# Substitutions in a nanobody against a group 1 truncated hemoglobin

The target is group 1 truncated hemoglobin from Gammaproteobacteria: MIKKLTCIAALFTGLACFNVAQADDYYQELGGKEGVEKIVDNFINEISFDQNIVKFFEGTDITRLREKLIEQFCHESGGPCEYTGDSMKDVHAGMKITKAEFNRVVELLQAAMDDAGTPQTAQNRLIRSLAPMRPDIIHQ

The starting nanobody (VHH), numbered sequentially rather than by an antibody scheme: QLQLVESGGGLVQAGGSLRLSCTASGSNYAMGWFRQGPGKEREFVAYISSKGGRKYYADSVKGRFTISRDNAKNTLYLQMNSLKSEDTAVYYCAALPQDDVFEFVWGKGTRVTVSS

In silico complex, binder last:
């Protein structure tokens, strides 16, 4: 008798959680943990070979950069991650990143996702989730 | 440990062609070509992604050089056409391992000399 009432309550709670997860979560469309790691590794490759962009990463700990990008993309896509890095404004302070340079970085990220086989819809969602950070990155 | 071995350098007349090769001891690396001319710093030439779907070139070589790869042979190529004296350099193969600290691994280089 008591277990039946608990199941009814869990059914309503489960339905609400189900709806929220289906509405906004695209972490699995990025390929989950392995997919995000592949995207980030490809993105770092693209950056490392781009002579216009690589200058912003001189002296950067690449292992730490990799960790923070994985956290960020996992968090932004609704994955089970907490972003533990500095704010976008603080990270980019003093870099003097132009609009053209920002747009180039977006192109490199798109190329990284293309090479990872990421579906175009998931690519667009990640780019859209990162767009609000633009004012905290450009001309800082 | 990843090793890169370049070959195919040599002496060629201006307007000529040459094909460089770089054999890697492993697979699945983003790779590229760099070069260092006499008295100059090392400069980027061309990039190819690990699967080969993404390529880009320095402005000075666009339309003349073609980067490609054969992943079955773990080999990177640089086809150099319409060579100019300014292309004279030691050409280096570079790869970025994805399973480590993401430091470039370099070949020892192959010399290309373009004569007038």
């Amino acid at each position: 008798m008591i277990k039946k009432l608990t199941c009814i309550a869990a059914l309503f709670t489960g339905l609400a959680c189900f709806n929220v997860a289906q509405a906004d979560d695209y972490y699995q469309e990025l390929g989950g943990k392995e997919g995000v790691e592949k995207i980030v590794d490809n993105f770092i490759n693209e950056i490392s070979f781009d002579q216009n962009i690589v200058k912003f990463f001189e002296g950067t700990d690449i292992t730490r950069l990799r960790e923070k990008l994985i956290e960020q993309f996992c968090h932004e896509s609704g994955g089970p991650c907490e972003y533990t890095g500095d704010s976008m404004k603080d990270v980019h302070a003093g870099m003097k990143i132009t609009k053209a340079e920002f747009n180039r970085v977006v192109e490199l990220l798109q190329a990284a996702m293309d090479d990872a086989g990421t579906p175009q819809t998931a690519q667009n969602r990640l780019i859209r989730s990162l767009a609000p950070m633009r004012p905290d990155i450009i001309h800082q | 440990q990843l090793q890169l071995v370049e070959s195919g350098g040599g002496l060629v007349q201006a307007g000529g062609s040459l094909r460089l090769s770089c054999t890697a001891s492993g697979s699945n690396y983003a790779m590229g070509w760099f070069r260092q001319g006499p008295g100059k710093e090392r400069e980027f030439v061309a990039y190819i992604s690990s699967k080969g779907g993404r390529k880009y070139y320095a402005d000075s070589v666009k339309g003349r050089f073609t980067i490609s790869r054969d992943n079955a042979k773990n080999t990177l190529y640089l086809q150099m056409n319409s060579l100019k004296s300014e292309d004279t350099a030691v050409y280096y193969c570079a790869a970025l391992p994805q399973d480590d600290v993401f430091e470039f691994v370099w070949g020892k280089g192959t010399r290309v000399t373009v004569s007038s």

None of these binders has been made or tested, so all structures and binding effects are predictions.

## Candidate 1: Y47W

Binder Y47 lies against target E46 and F49 and hydrogen-bonds to that glutamate. If Y47W goes ahead, the starting design is predicted to be by far the better binder, so it remains the running best. The variant cannot be placed reliably on the target. Tryptophan keeps an aromatic surface, but its larger ring system may not fit here.

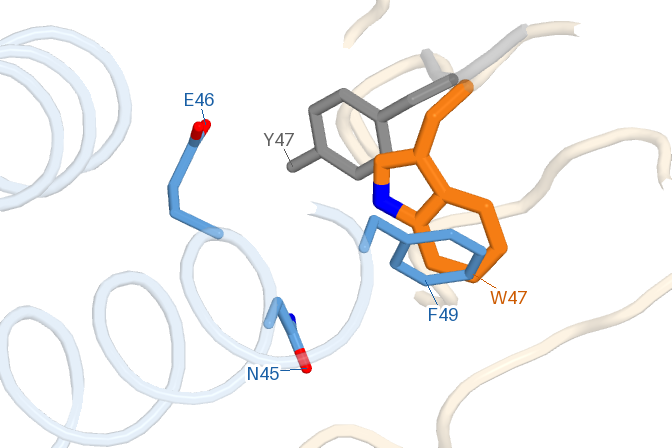
Y47W laid onto the earlier pose, with the old side chain in gray, the new one in orange and target N45, E46 and F49 in blue. Only one of the repeated predictions is pictured each time, with dashes for its possible hydrogen bonds; the discussion ignores those that don't recur across predictions.

## Candidate 2: G32W

Binder G32 only grazes target F49. G32W, when placed in the running best, shifts predicted binding very unfavorably and is dropped. No dependable pose emerges. A glycine already within reach of the target probably leaves too little room for the largest side chain.

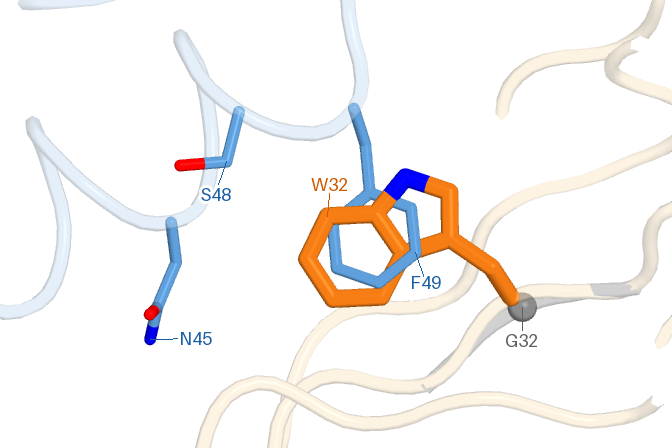
G32W overlaid on the earlier pose, with target N45, S48 and F49.

## Candidate 3: Q98Y

Next is Q98Y, at a binder glutamine that brushes target D41 and N45. Predicted affinity worsens sharply, and Q98 stays. The variant has no trustworthy pose, and the glutamine's faint contacts do not explain so large a loss.

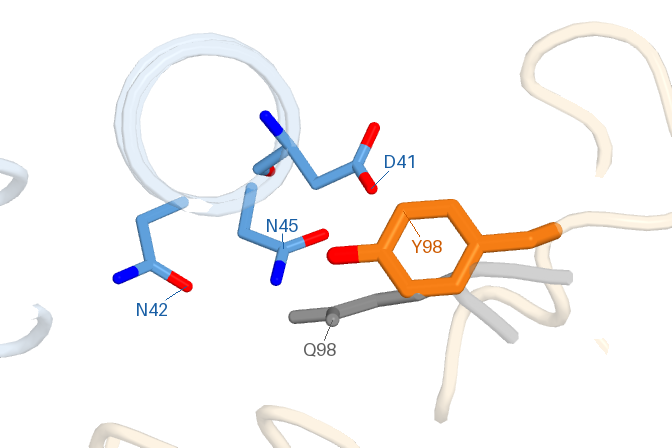
Q98Y overlaid on the earlier pose, with target D41, N42 and N45.

## Candidate 4: V101S

Binder V101 makes only glancing contact with target I62. If V101S goes ahead, the running best is expected to be outperformed, so the substitution is carried forward. Serine touches the same isoleucine just as lightly, which leaves the gain unexplained by contacts. A small polar residue may simply suit this peripheral loop position better than a branched hydrophobic one.

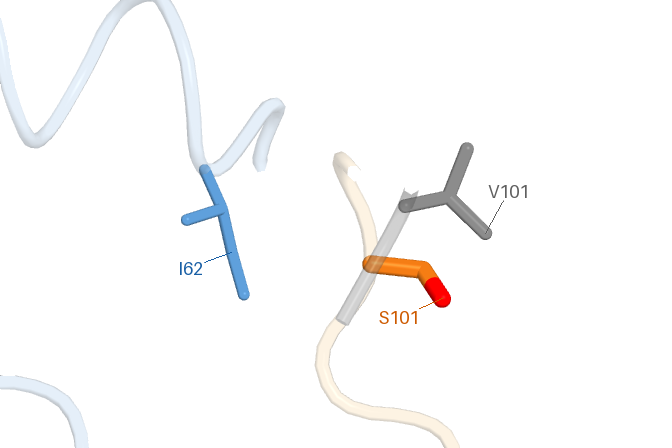
V101S beside target I62, with the old binder laid onto the new pose.

## Candidate 5: Y47L

In the new running best, binder Y47 still rests on target E46 and F49, though without the hydrogen bond. Placing Y47L in this design moves predicted binding strongly in the unfavorable direction, and tyrosine is kept. No convincing complex results. Leucine is hydrophobic too, so the loss suggests that the flat ring or the reach of tyrosine matters.

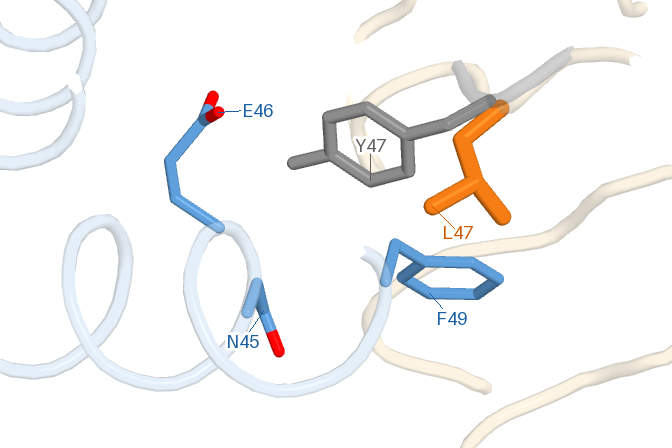
Y47L overlaid on the earlier pose, with target N45, E46 and F49.

## Candidate 6: Y47R and G53M

This candidate combines Y47R, at the binder's contact with target E46 and F49, and G53M, at a glycine that just reaches target D115. Computed affinity falls steeply, and neither is retained. Arginine could in principle pair with the glutamate, but there is no reliable pose to support that. Either the lost ring or the bulk added at the glycine could be responsible.

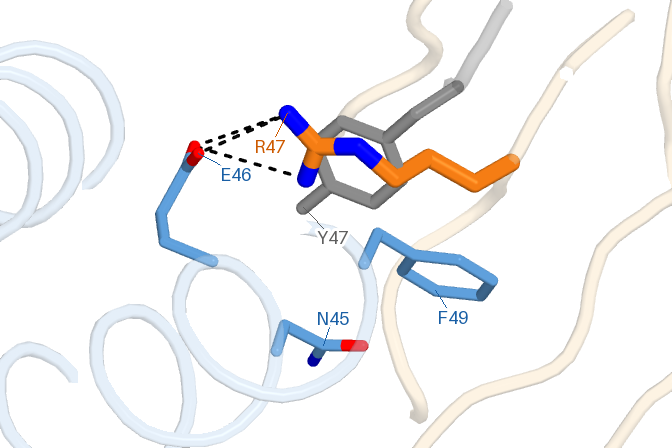
Y47R with target N45, E46 and F49.

## Candidate 7: Y47L and F102V

Y47L again removes the ring lying on target E46 and F49. F102V shortens a binder residue nestled among target I44, I47, S48, V54, F57, I62 and L65. If both go ahead, the running best is predicted to remain much the better binder, so it stands. The variant's placement is uncertain. Y47L alone already causes a large predicted loss, so this pair says little about valine.

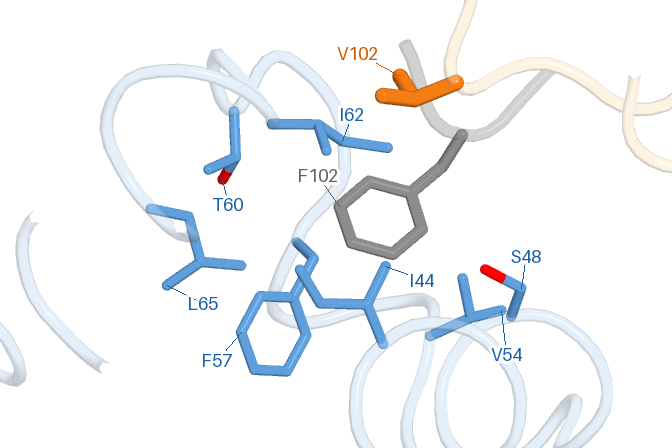
F102V overlaid on the earlier pose, with target I44, S48, V54, F57, T60, I62 and L65.

## Candidate 8: D99R and F104L

Binder D99 has no consistent contact with the target, while binder F104 sits against target S48 and F49. D99R and F104L, when placed in the running best, shift predicted binding favorably, and both are carried forward.

L104 keeps the phenylalanine's partners, R99 skims target I62, and binder R42 gains a backbone hydrogen bond to target Q51. The smaller leucine may let the surfaces settle together, and arginine may suit a site with several acidic residues. Neither substitution is tried alone, so neither can take the credit.

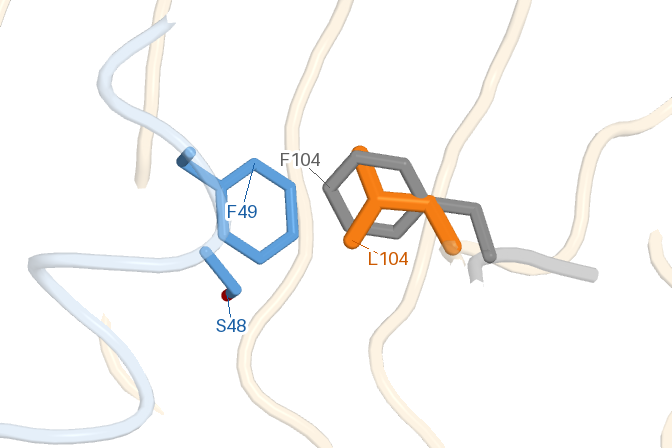
F104L with target S48 and F49.

## Candidate 9: F102L

F102L changes the binder ring that occupies a mostly hydrophobic patch formed by target I44, I47, S48, V54, F57, T60, I62 and L65. Predicted affinity improves, and this becomes the running best. Leucine no longer reaches target T60 or L65 but keeps the other partners. It plausibly fits the patch with less strain, a reminder that touching more residues need not mean fitting better.

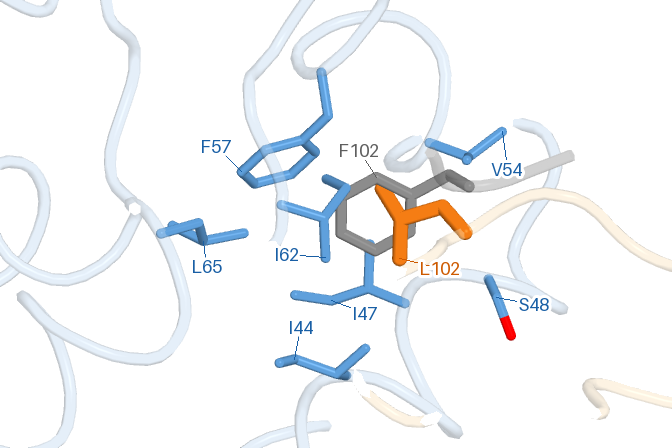
F102L with target I44, I47, S48, V54, F57, I62 and L65.

## Candidate 10: A30Q

Binder A30 rests against target N45. If A30Q goes ahead, the running best is expected to bind far better than the variant, so alanine stays.

Glutamine keeps the contact and adds a hydrogen bond to target N45. However, binder R42 and F44 lose their backbone hydrogen bonds to target Q51, and binder R54 trades its packing against target E46 for target D114. The longer side chain seems to gain a local bond at the cost of displacing the wider interface.

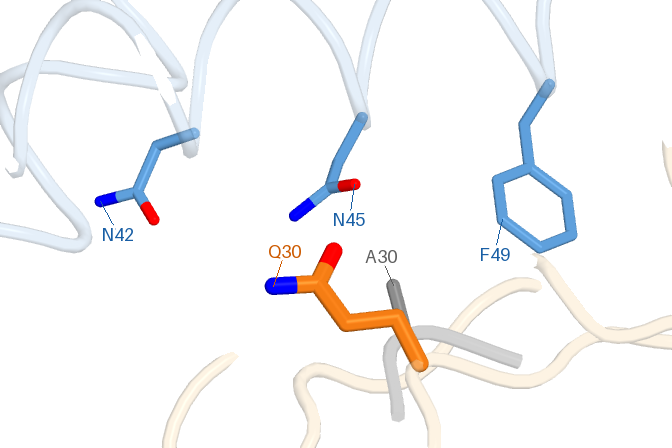
A30Q with target N42, N45 and F49.

## Candidate 11: L96K and S101T

Binder L96 lies across target I44, N45 and S48, while binder S101 lightly meets target I44 and I62. L96K and S101T, when placed in the running best, leave predicted binding about where it was and are not adopted.

K96 keeps leucine's partners, reaches target F49 and hydrogen-bonds to target N45. T101 stays marginal, now also brushing target S48. Lysine's hydrocarbon stem can probably stand in for leucine, although the two substitutions could also be offsetting each other.

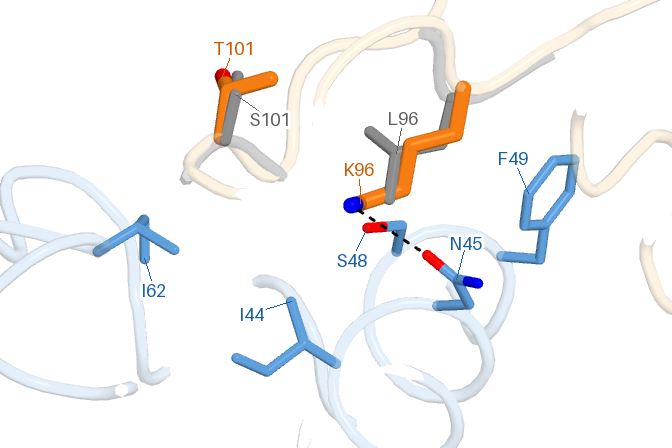
L96K and S101T with target I44, N45, S48, F49 and I62.

## Candidate 12: Y47K

Y47K puts a flexible, positive side chain where the binder's tyrosine meets target E46 and F49. Modelled affinity worsens greatly, and the running best is unchanged.

Lysine still contacts target F49 and forms a salt bridge with target E46. Meanwhile, binder R54 loses its own salt bridge and packing with that glutamate and moves away from target R104. The new ion pair apparently just replaces an existing one, while the aromatic ring is given up.

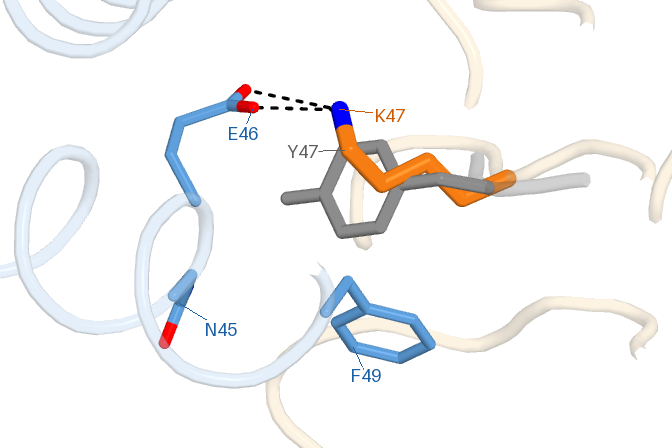
Y47K with target N45, E46 and F49.

## Candidate 13: Y47T

Y47T swaps the same ring, against target E46 and F49, for a short polar side chain. If it goes ahead, the running best is predicted to be the better binder by a wide margin, so Y47 is retained. Threonine hardly reaches target F49, and binder R54 again loses its packing and salt bridge with target E46. That happens without a competing positive charge, suggesting that tyrosine also helps hold the arginine in position.

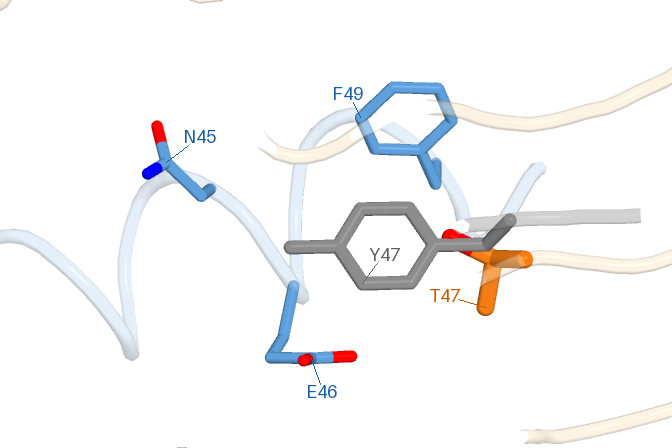
Y47T with target N45, E46 and F49.

## Candidate 14: A30I

A30I enlarges the binder alanine that abuts target N45. Placed in the running best, it shifts predicted binding very unfavorably and is set aside.

Isoleucine contacts target N45 and F49, while target E46 gains a hydrogen bond from binder Y47 and contact with binder Y56. In exchange, binder F44 loses its backbone bond to target Q51, binder S49 its hydrogen bond to target D115, and binder R54 its packing against target E46. Polar glutamine and nonpolar isoleucine both fare badly here, so size is the likely problem.

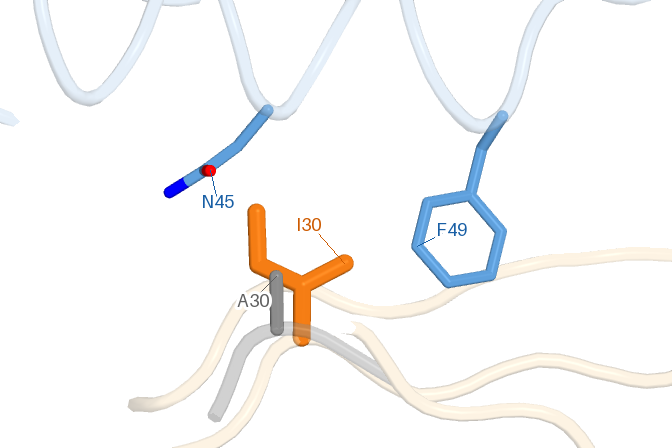
A30I with target N45 and F49.

## Candidate 15: S49K and L102T

S49K replaces the binder serine that hydrogen-bonds to target D115, and L102T replaces the leucine among target I44, I47, S48, V54, F57 and I62. Predicted affinity drops heavily, and both are discarded.

K49 lies against target D115, forms a salt bridge with it and hydrogen-bonds to target N42. T102 retains only target S48 and I62. Binder Y47 gains a hydrogen bond to target E46, but binder A30 slips from target N45 to F49 and the backbone bonds to target Q51 disappear. Underfilling the hydrophobic patch is a plausible cause, though the lysine may contribute.

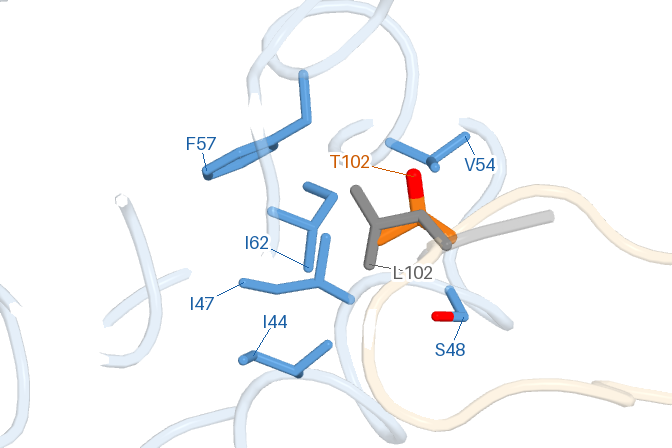
L102T with target I44, I47, S48, V54, F57 and I62.

## Candidate 16: L104Y

Binder L104 presses against target S48 and F49. If L104Y goes ahead, the running best is expected to remain far the stronger binder, so leucine stays.

Tyrosine contacts target F49 and hydrogen-bonds to the backbone of target S48. Binder F44 now leans on target Q51, but both it and binder R42 lose their backbone bonds there, and binder L102 loses target I44. The larger side chain may wedge the surfaces apart.

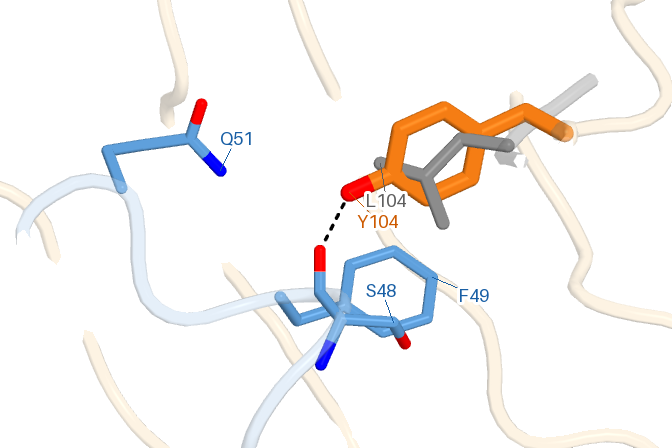
L104Y with target S48, F49 and Q51.

## The design with D99R, V101S, F102L and F104L

The overall best is candidate 9, predicted to bind far better than the starting design: QLQLVESGGGLVQAGGSLRLSCTASGSNYAMGWFRQGPGKEREFVAYISSKGGRKYYADSVKGRFTISRDNAKNTLYLQMNSLKSEDTAVYYCAALPQRDSLELVWGKGTRVTVSS

Its interface is modelled with confidence and lies mostly on target helices, with target Q51 contributed by a loop. In this model, binder R99 forms a salt bridge with target D41. Like charges remain close between binder R99 and target R66, and between binder R54 and target R104.

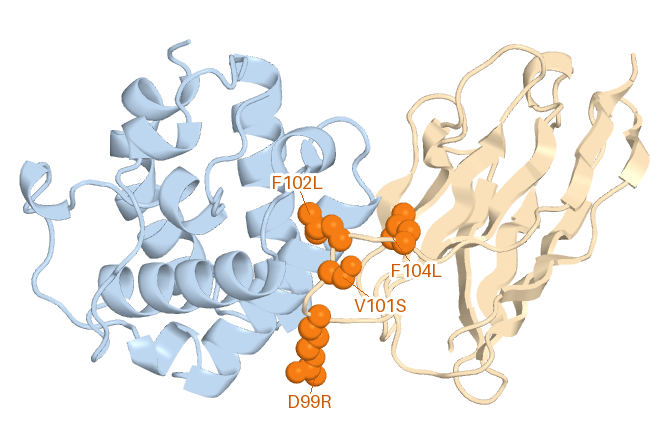
The whole final complex, with the target in pale blue, the binder in pale orange and the side chains that differ from the start as orange spheres.

## What this target wants from a binder

The predictions favor moderately sized hydrophobic side chains at binder positions 102 and 104. Leucine at 102 suits the patch around target I44, I47, V54, F57 and I62 better than phenylalanine does. Leucine at 104 covers target S48 and F49 and is strongly preferred to tyrosine. Binder position 47, against target E46 and F49, favors tyrosine over every replacement tried.

Around that core, the models favor small residues at binder positions 30 and 32, serine over valine at 101, and glutamine over tyrosine at 98. The best model also has binder F34 against target F49 and Q51, and binder L96 across target I44, N45 and S48. Its polar links join binder R54 to target E46, binder R99 to target D41, binder S49 to target D115, and binder R42 and F44 to target Q51.

The predictions argue against adding bulk near target N45 and F49 and, less certainly, against a short polar residue at binder position 102. They also warn against judging a substitution by its own new hydrogen bond or salt bridge, since several variants gain one, lose established contacts elsewhere and are predicted to bind much more weakly.